Scientist: How does a nanobody grip a run of strands where charged arginines sit among threonines, an isoleucine and a tyrosine? That is the site on this C-type lysozyme inhibitor domain-containing protein from Alphaproteobacteria.

The target sequence is MRTPEIRSLFQNALLLAAASYLLAGCDELTRFTQERYECGNNPNGLVEIDFREFKKGSEAAVTFTDETIKMPIIESSDERFTLASQGLIVRVDRGSGTIRLTRGTSYRNVKCKKSKFRM

The starting nanobody is EVQLLESGGGLVQAGDSLRLSCAASGRTSDIFPMGWFRQAPGKEREFVAAINWIDGSTYYADSVKGRFTISRDNAKNTVYLQMNSLKPEDTAIYYCAAGDPFYDGSLLSPKNYQYWGQGTQVTVSS

The predicted pose of the binder on its target:
């Protein structure tokens, strides 16, 4: 009577601790793997920027009113993405959703709405 | 706000060099579009040089190309204008300017710069 009940209580406590650890581990392994910036009507014609990968050297999809182009990420941090291709530079402020476009001496800004997605 | 302080002006002879400095203070985390302008007595303020704050590309007025060099030290929030082979026609008050990166604009246009230094006099005697 004494020994079997005590062992069962210890086994249940161990299983509860293991389950708690696994749940905490699963929460910590969940990551955002996609980040999208949706831009409303604006005079600069930027519609959307879609990041499927975040590392330097990966490409993001940049959608204008009449085309989508893939641009390499040349800077990636918690605060910013910078994209550059053929004289166009796109700087994304990840906190505000402000997108800065530069080409030559001209610079433009578009405010966009950020969305995050998990996989 | 942003405050700009120019230094390095003076009186020199034709053919001499000067280095102007412009220290920016105030807001700490933004890097701004910055440039140099100049104004001679009785003339309108004119573009001299600018540097793009994102890719560091540089732009110059035709009258100074090959003689002047703009550069930036982001760690010090400071922009420089190295002026070589100075001519009497370069005599002017030189102004440092910074634009608000949240506005649309052009690096060449003084109206697209919201912050201006007090100016530093450069006088080139023949």
């Amino acid at each position: 009577m004494r020994t079997p009940e005590i062992r069962s209580l210890f086994q249940n406590a161990l299983l509860l601790a293991a389950a708690s650890y696994l749940l905490a581990g699963c929460d910590e392994l969940t990551r955002f793997t996609q980040e999208r910036y949706e831009c409303g009507n604006n005079p600069n014609g930027l519609v959307e920027i879609d990041f499927r990968e975040f590392k330097k050297g990966s490409e993001a999809a940049v959608t204008f009113t009449d085309e989508t182009i893939k641009m390499p990420i040349i800077e990636s941090s918690d605060e910013r993405f910078t994209l550059a291709s053929q004289g166009l530079i796109v700087r994304v402020d990840r906190g505000s959703g402000t997108i800065r476009l530069t080409r030559g001496t001209s610079y433009r800004n578009v405010k966009c709405k950020k969305s995050k997605f998990r996989m | 706000e942003v405050q700009l302080l120019e230094s390095g002006g003076g009186l020199v002879q034709a053919g001499d060099s000067l280095r102007l400095s412009c220290a920016a203070s105030g807001r700490t985390s933004d890097i701004f579009p910055m440039g140099w302008f100049r104004q001679a007595p009785g003339k309108e303020r004119e573009f001299v040089a600018a540097i793009n704050w994102i890719d560091g590309s540089t732009y110059y007025a035709d009258s100074v190309k090959g003689r002047f060099t703009i550069s930036r030290d982001n760690a010090k929030n400071t922009v420089y204008l190295q002026m070589n082979s100075l001519k009497p026609e370069d005599t002017a008050i030189y102004y440092c300017a910074a634009g608000d990166p949240f506005y649309d604009g052009s690096l060449l246009s003084p109206k697209n710069y919201q912050y201006w230094g007090q100016g530093t006099q450069v006088t080139v005697s023949s």

Colleague: Numbering is sequential along each chain, without an antibody scheme. Every structure and binding effect here is computed, not measured. The binder's CDR2 lies against target I89, R91 and the G104–T105 loop, while CDR3 hydrogen-bonds along the target from T105 to N109. The best design so far is our reference, initially the starting nanobody.

Scientist: In the binder's CDR3, S106 grazes target T105 and Y107, and L108 rests on target T105. Do S106->G and L108->D make a stronger partner?

Colleague: No, a much weaker one is predicted, with no reliable pose. Glycine may loosen the loop, and aspartate puts charge where a nonpolar contact was, but their effects can't be separated.

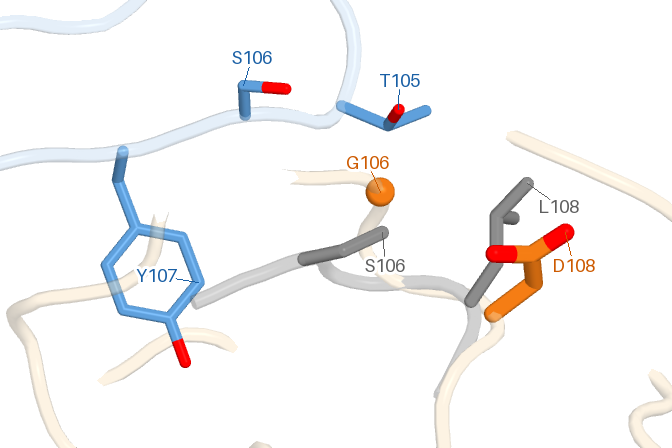
S106->G and L108->D laid onto the earlier pose near target T105 and Y107, with old side chains gray, new ones orange and target residues blue. In every panel, a dashed line is a polar contact in that particular model; a bond that most other predictions lack is treated as absent in the text.

Scientist: Binder Y59 lies against target G104 and T105, hydrogen-bonding to the former's backbone. Binder G105 uses its backbone to bond with target Y107 and R108. Would a variant with Y59->K and G105->L be preferred?

Colleague: No, the reference is predicted to bind far better. The variant finds no convincing placement. Lysine gives up the ring, and leucine may crowd a close backbone pairing.

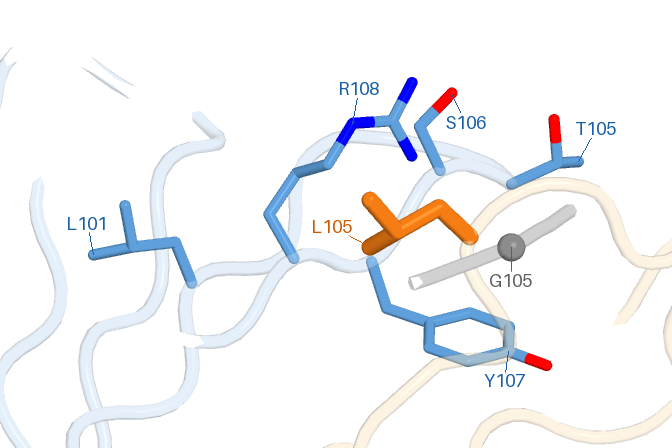
G105->L laid onto the earlier pose, beside target S106, Y107 and R108.

Scientist: Binder S29, in CDR1, has no lasting contact, while G105 has those backbone bonds. After S29->R and G105->Y, how is binding?

Colleague: Probably far worse, and the pose is uncertain. Both variants that enlarge binder G105 fare badly, suggesting little room there, though each has a second mutation.

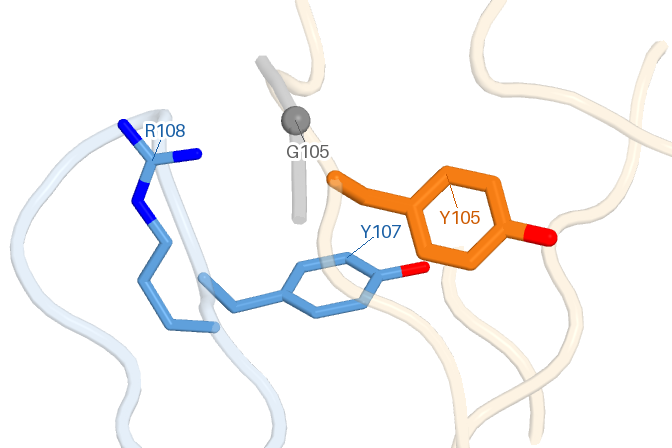
G105->Y beside target Y107 and R108.

Scientist: Binder I54 sits against target I89 and R91, and binder F102 against target T98. Should I worry about I54->S with F102->W?

Colleague: Yes, predicted binding worsens sharply, leaving no dependable pose. Serine offers less packing surface and tryptophan needs more space, so either could be responsible.

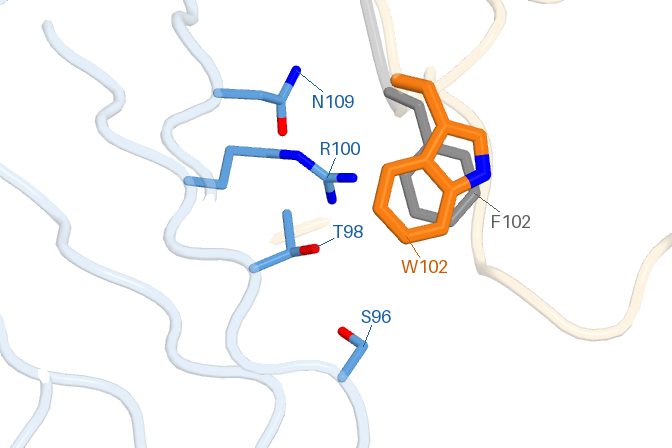
F102->W near target T98, R100 and N109.

Scientist: Binder N52 just brushes target T102 and G104. Binder L107 nestles against target T105 and Y107 and pairs backbones with T105. True or false: the N52->V, L107->F variant binds less tightly.

Colleague: True, far less tightly in the prediction. With no trustworthy pose, contacts can't explain it or single out a mutation.

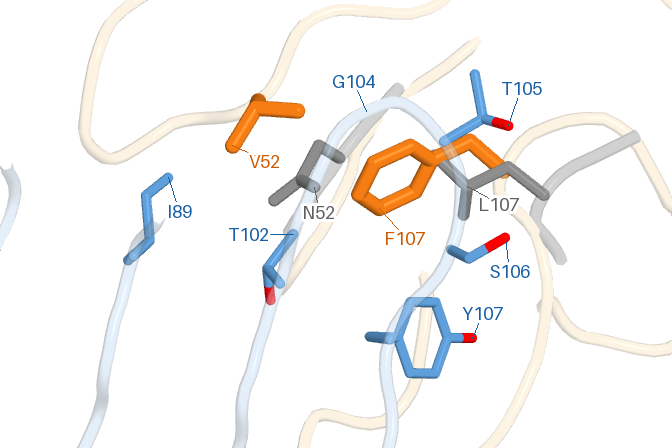
L107->F and N52->V near target T102, G104, T105 and Y107.

Scientist: Does I54->D alone, replacing the isoleucine against target I89 and R91, give a stronger partner?

Colleague: Yes, a stronger one is predicted, and it becomes the reference. Binder D54 still lies against target R91 and forms salt bridges with it and R100. Binder D30 also bridges to both arginines, and binder F32 settles on target R100, while binder W53 leaves target Y107. Pairing charges with the arginines apparently outweighs the lost nonpolar contacts.

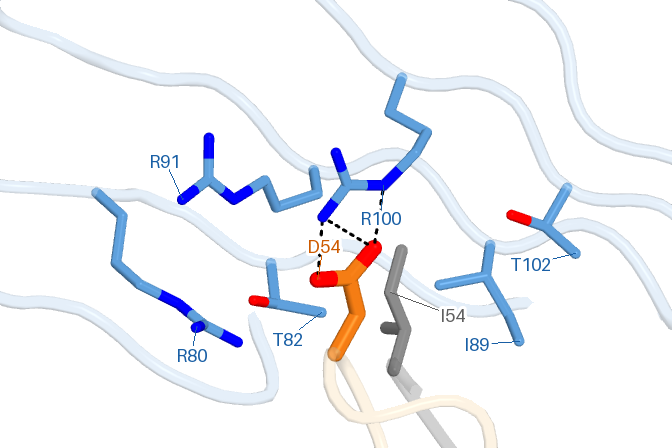
I54->D among target I89, R91 and R100.

Scientist: Binder D54 now holds those salt bridges, and L107 still lies on target T105 and Y107. Would D54->I with L107->R be preferred?

Colleague: No, the reference wins by a wide predicted margin. The variant lacks a reliable pose, and isoleucine cannot form salt bridges. Since the starting design has a pose with that same isoleucine, arginine at binder 107 probably does harm too.

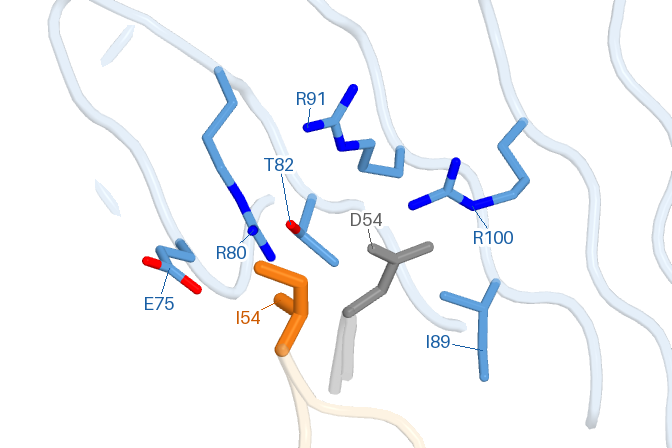
D54->I laid onto the earlier pose, near target I89, R91 and R100.

Scientist: Binder F32 leans on target R100 and Y107, and binder D55 on target I89. How is binding after F32->Q and D55->S?

Colleague: Probably much poorer. Binder S55 still touches target I89, but Q32 makes no lasting contact, and binder D30 loses its bridge to target R100. Losing the ring is a plausible cause, although a negative charge disappears too.

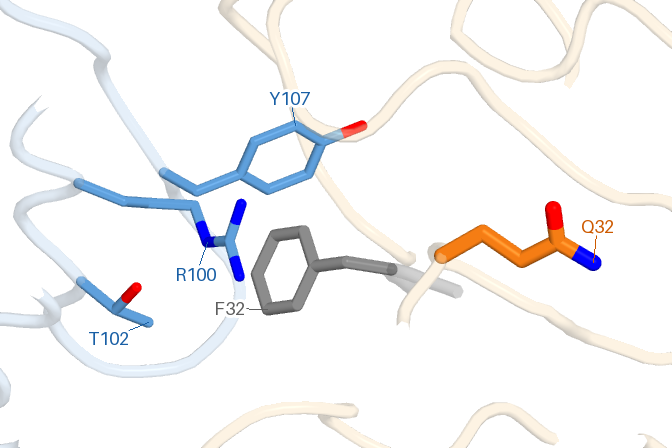
F32->Q near target R100, T102 and Y107.

Scientist: Binder Y59 has its ring on target G104 and T105, plus that hydrogen bond, and L107 touches target T105 and Y107. Could Y59->F with L107->F wreck binding?

Colleague: No, they should enhance it, and both carry forward. Binder F59 keeps the packing without the hydrogen bond. Binder F107 retains leucine's contacts and reaches target T102, while binder S106 gains a bond to the target's T105 backbone. Broader packing may help, but neither mutation is isolated. The earlier setback with L107->F may therefore reflect N52->V or the absence of binder D54.

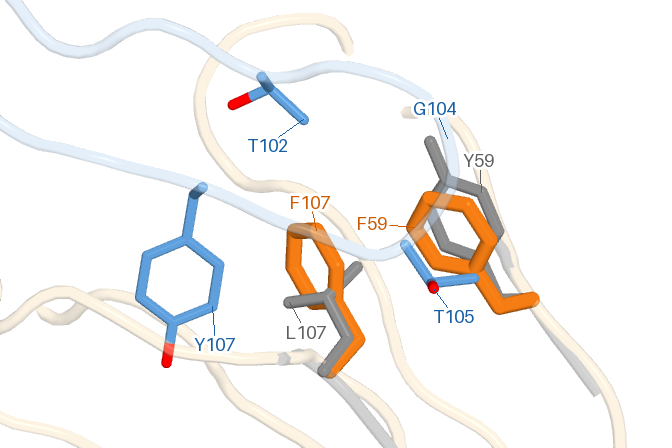
L107->F and Y59->F around target T102, G104, T105 and Y107.

Scientist: Binder D104 lies along target R108 and hydrogen-bonds to target N109, including its backbone. Binder G105 pairs backbones with target Y107. True or false: D104->N with G105->D weakens binding.

Colleague: True, the predicted loss is large, and no clear pose emerges. Moving the negative charge along by one residue evidently doesn't preserve the fit, and again a side chain replaces the glycine.

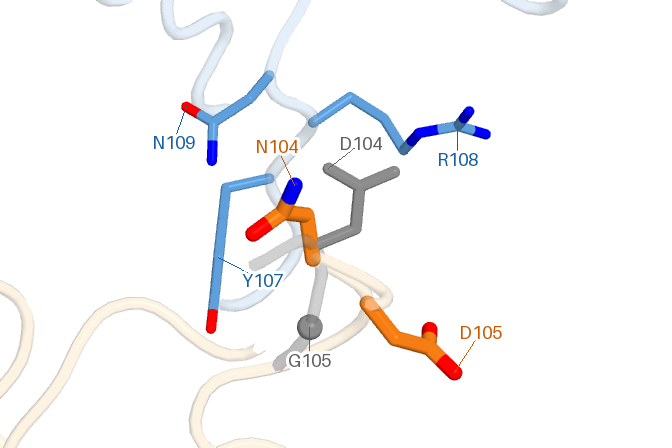
D104->N and G105->D beside target Y107, R108 and N109.

Scientist: Binder F59 covers target G104 and T105, and D104 contacts target R108 and N109. Do F59->Y and D104->E make a stronger partner?

Colleague: No, a weaker one is expected. Binder Y59 regains its hydrogen bond but packs only against target T105, and binder D54 adds a backbone bond to target R80. Binder E104 stays on target R108 yet loses the bonds to N109. The charge is unchanged, so the extra length may be the trouble, though the tyrosine could contribute.

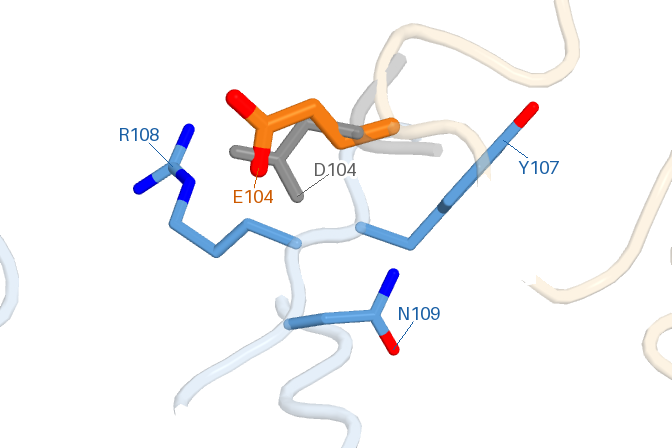
D104->E beside target Y107, R108 and N109.

Scientist: Binder F32 rests on target R100 and Y107. Would the F32->Y variant be preferred?

Colleague: No, the reference is predicted to bind far better. Yet tyrosine keeps both contacts and adds a hydrogen bond to target T102, so the contacts don't explain the loss. Perhaps the hydroxyl costs more to strip of water than its bond repays.

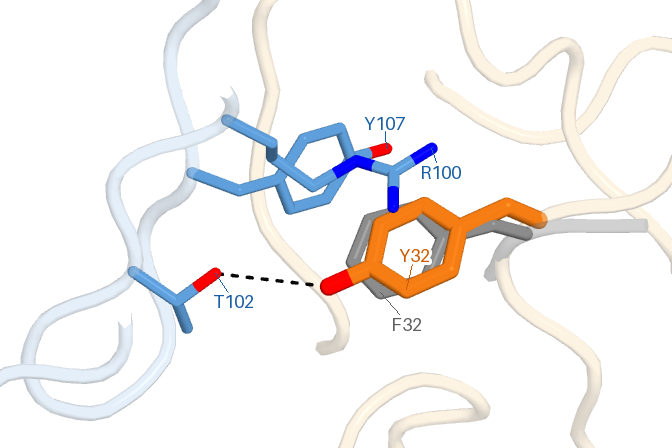
F32->Y among target R100, T102 and Y107.

Scientist: Binder S29 still has no steady contact, and binder F102 now only skims target N109. How is binding after S29->K and F102->N?

Colleague: Probably better, and this variant becomes the reference. Binder K29 has no steady contact either, and N102 merely skims target N109. The contacts offer no explanation, and neither mutation can claim the gain alone.

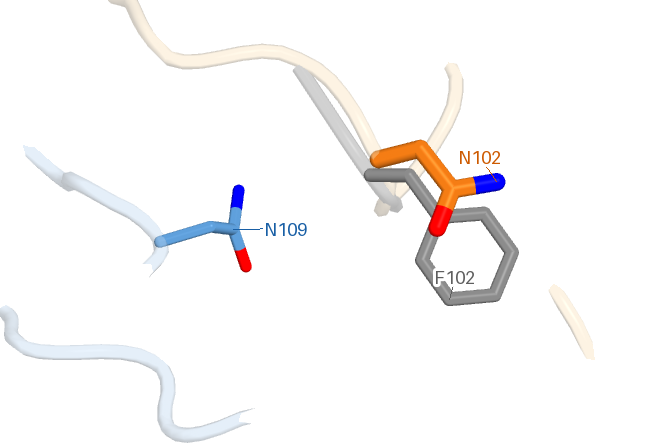
F102->N near target N109.

Scientist: Binder F59 still covers target G104 and T105, and D104 still meets target R108 and N109. Should F59->Y with D104->F worry me?

Colleague: Yes, binding is predicted to worsen greatly. Binder Y59 keeps both packing contacts and bonds to the target's G104 backbone. Binder F104 lies on target R108 but, like glutamate, loses the bonds to N109. That shared loss suggests aspartate matters, although both variants also carry the tyrosine.

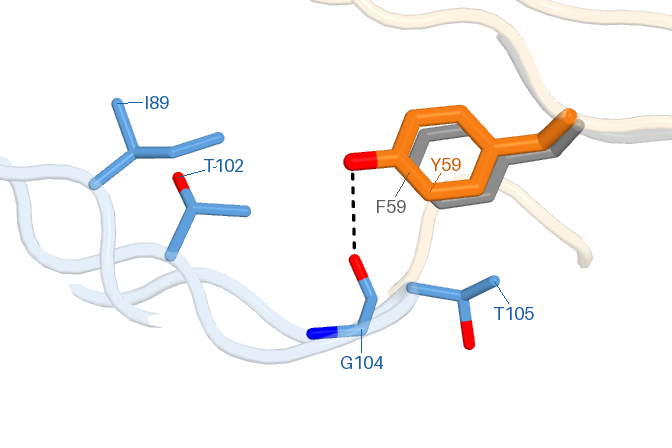
F59->Y near target T102, G104 and T105.

Scientist: Binder W53 no longer holds a contact, and binder P101 bonds through its backbone to target N109. True or false: W53->D with P101->K binds less tightly.

Colleague: False, it is predicted to bind more tightly, and both mutations stay. Binder K101 preserves the backbone bond, D53 grazes target R80, and binder D54 gains a backbone bond to target T82. Another acid near the arginines may help, but the two mutations share the result.

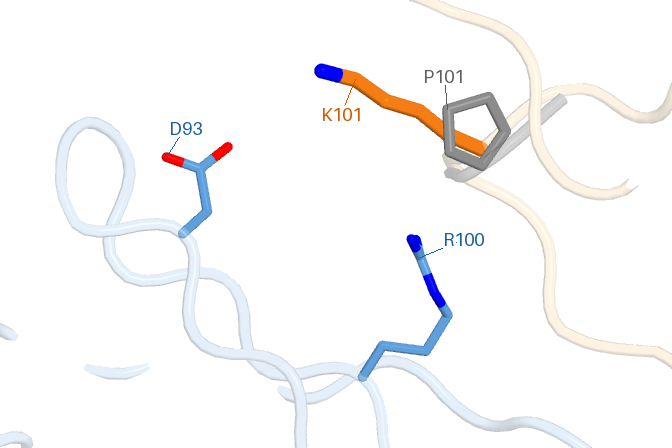
P101->K near target D93 and R100.

Scientist: Which design comes out best overall?

Colleague: That one, with S29->K, W53->D, I54->D, Y59->F, P101->K, F102->N and L107->F. It is predicted to bind far better than the start, with a confidently modelled interface.

Its sequence is EVQLLESGGGLVQAGDSLRLSCAASGRTKDIFPMGWFRQAPGKEREFVAAINDDDGSTFYADSVKGRFTISRDNAKNTVYLQMNSLKPEDTAIYYCAAGDKNYDGSFLSPKNYQYWGQGTQVTVSS

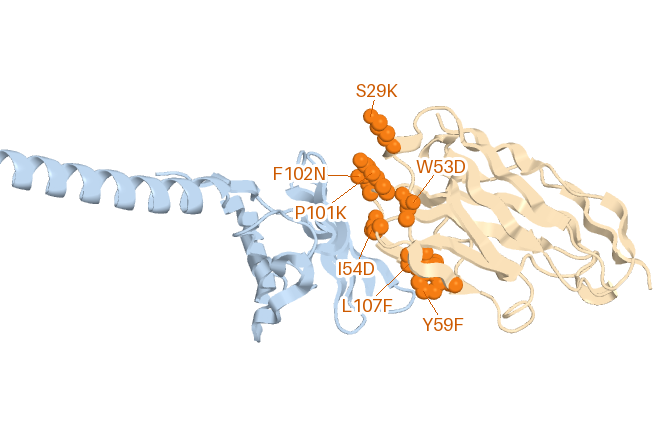
The final complex, with the target pale blue, the binder pale orange and side chains that differ from the start as orange spheres.

Scientist: So what does this target want from a binder?

Colleague: The predictions favor aspartate at binder 54, facing target R91 and R100, and phenylalanine at binder 32, against target R100 and Y107. Single mutations support both choices. Paired mutations suggest phenylalanines at binder 59 and 107 around the target's T105 loop, with binder L108 kept alongside. They also favor binder G105 for backbone pairing with target Y107, and the short acid D104 for bonding to target N109.

They argue against any side chain at binder 105, replacing the aspartate at 104, arginine at 107, and glutamine or tyrosine at 32, where even an added hydrogen bond comes with much weaker predicted binding.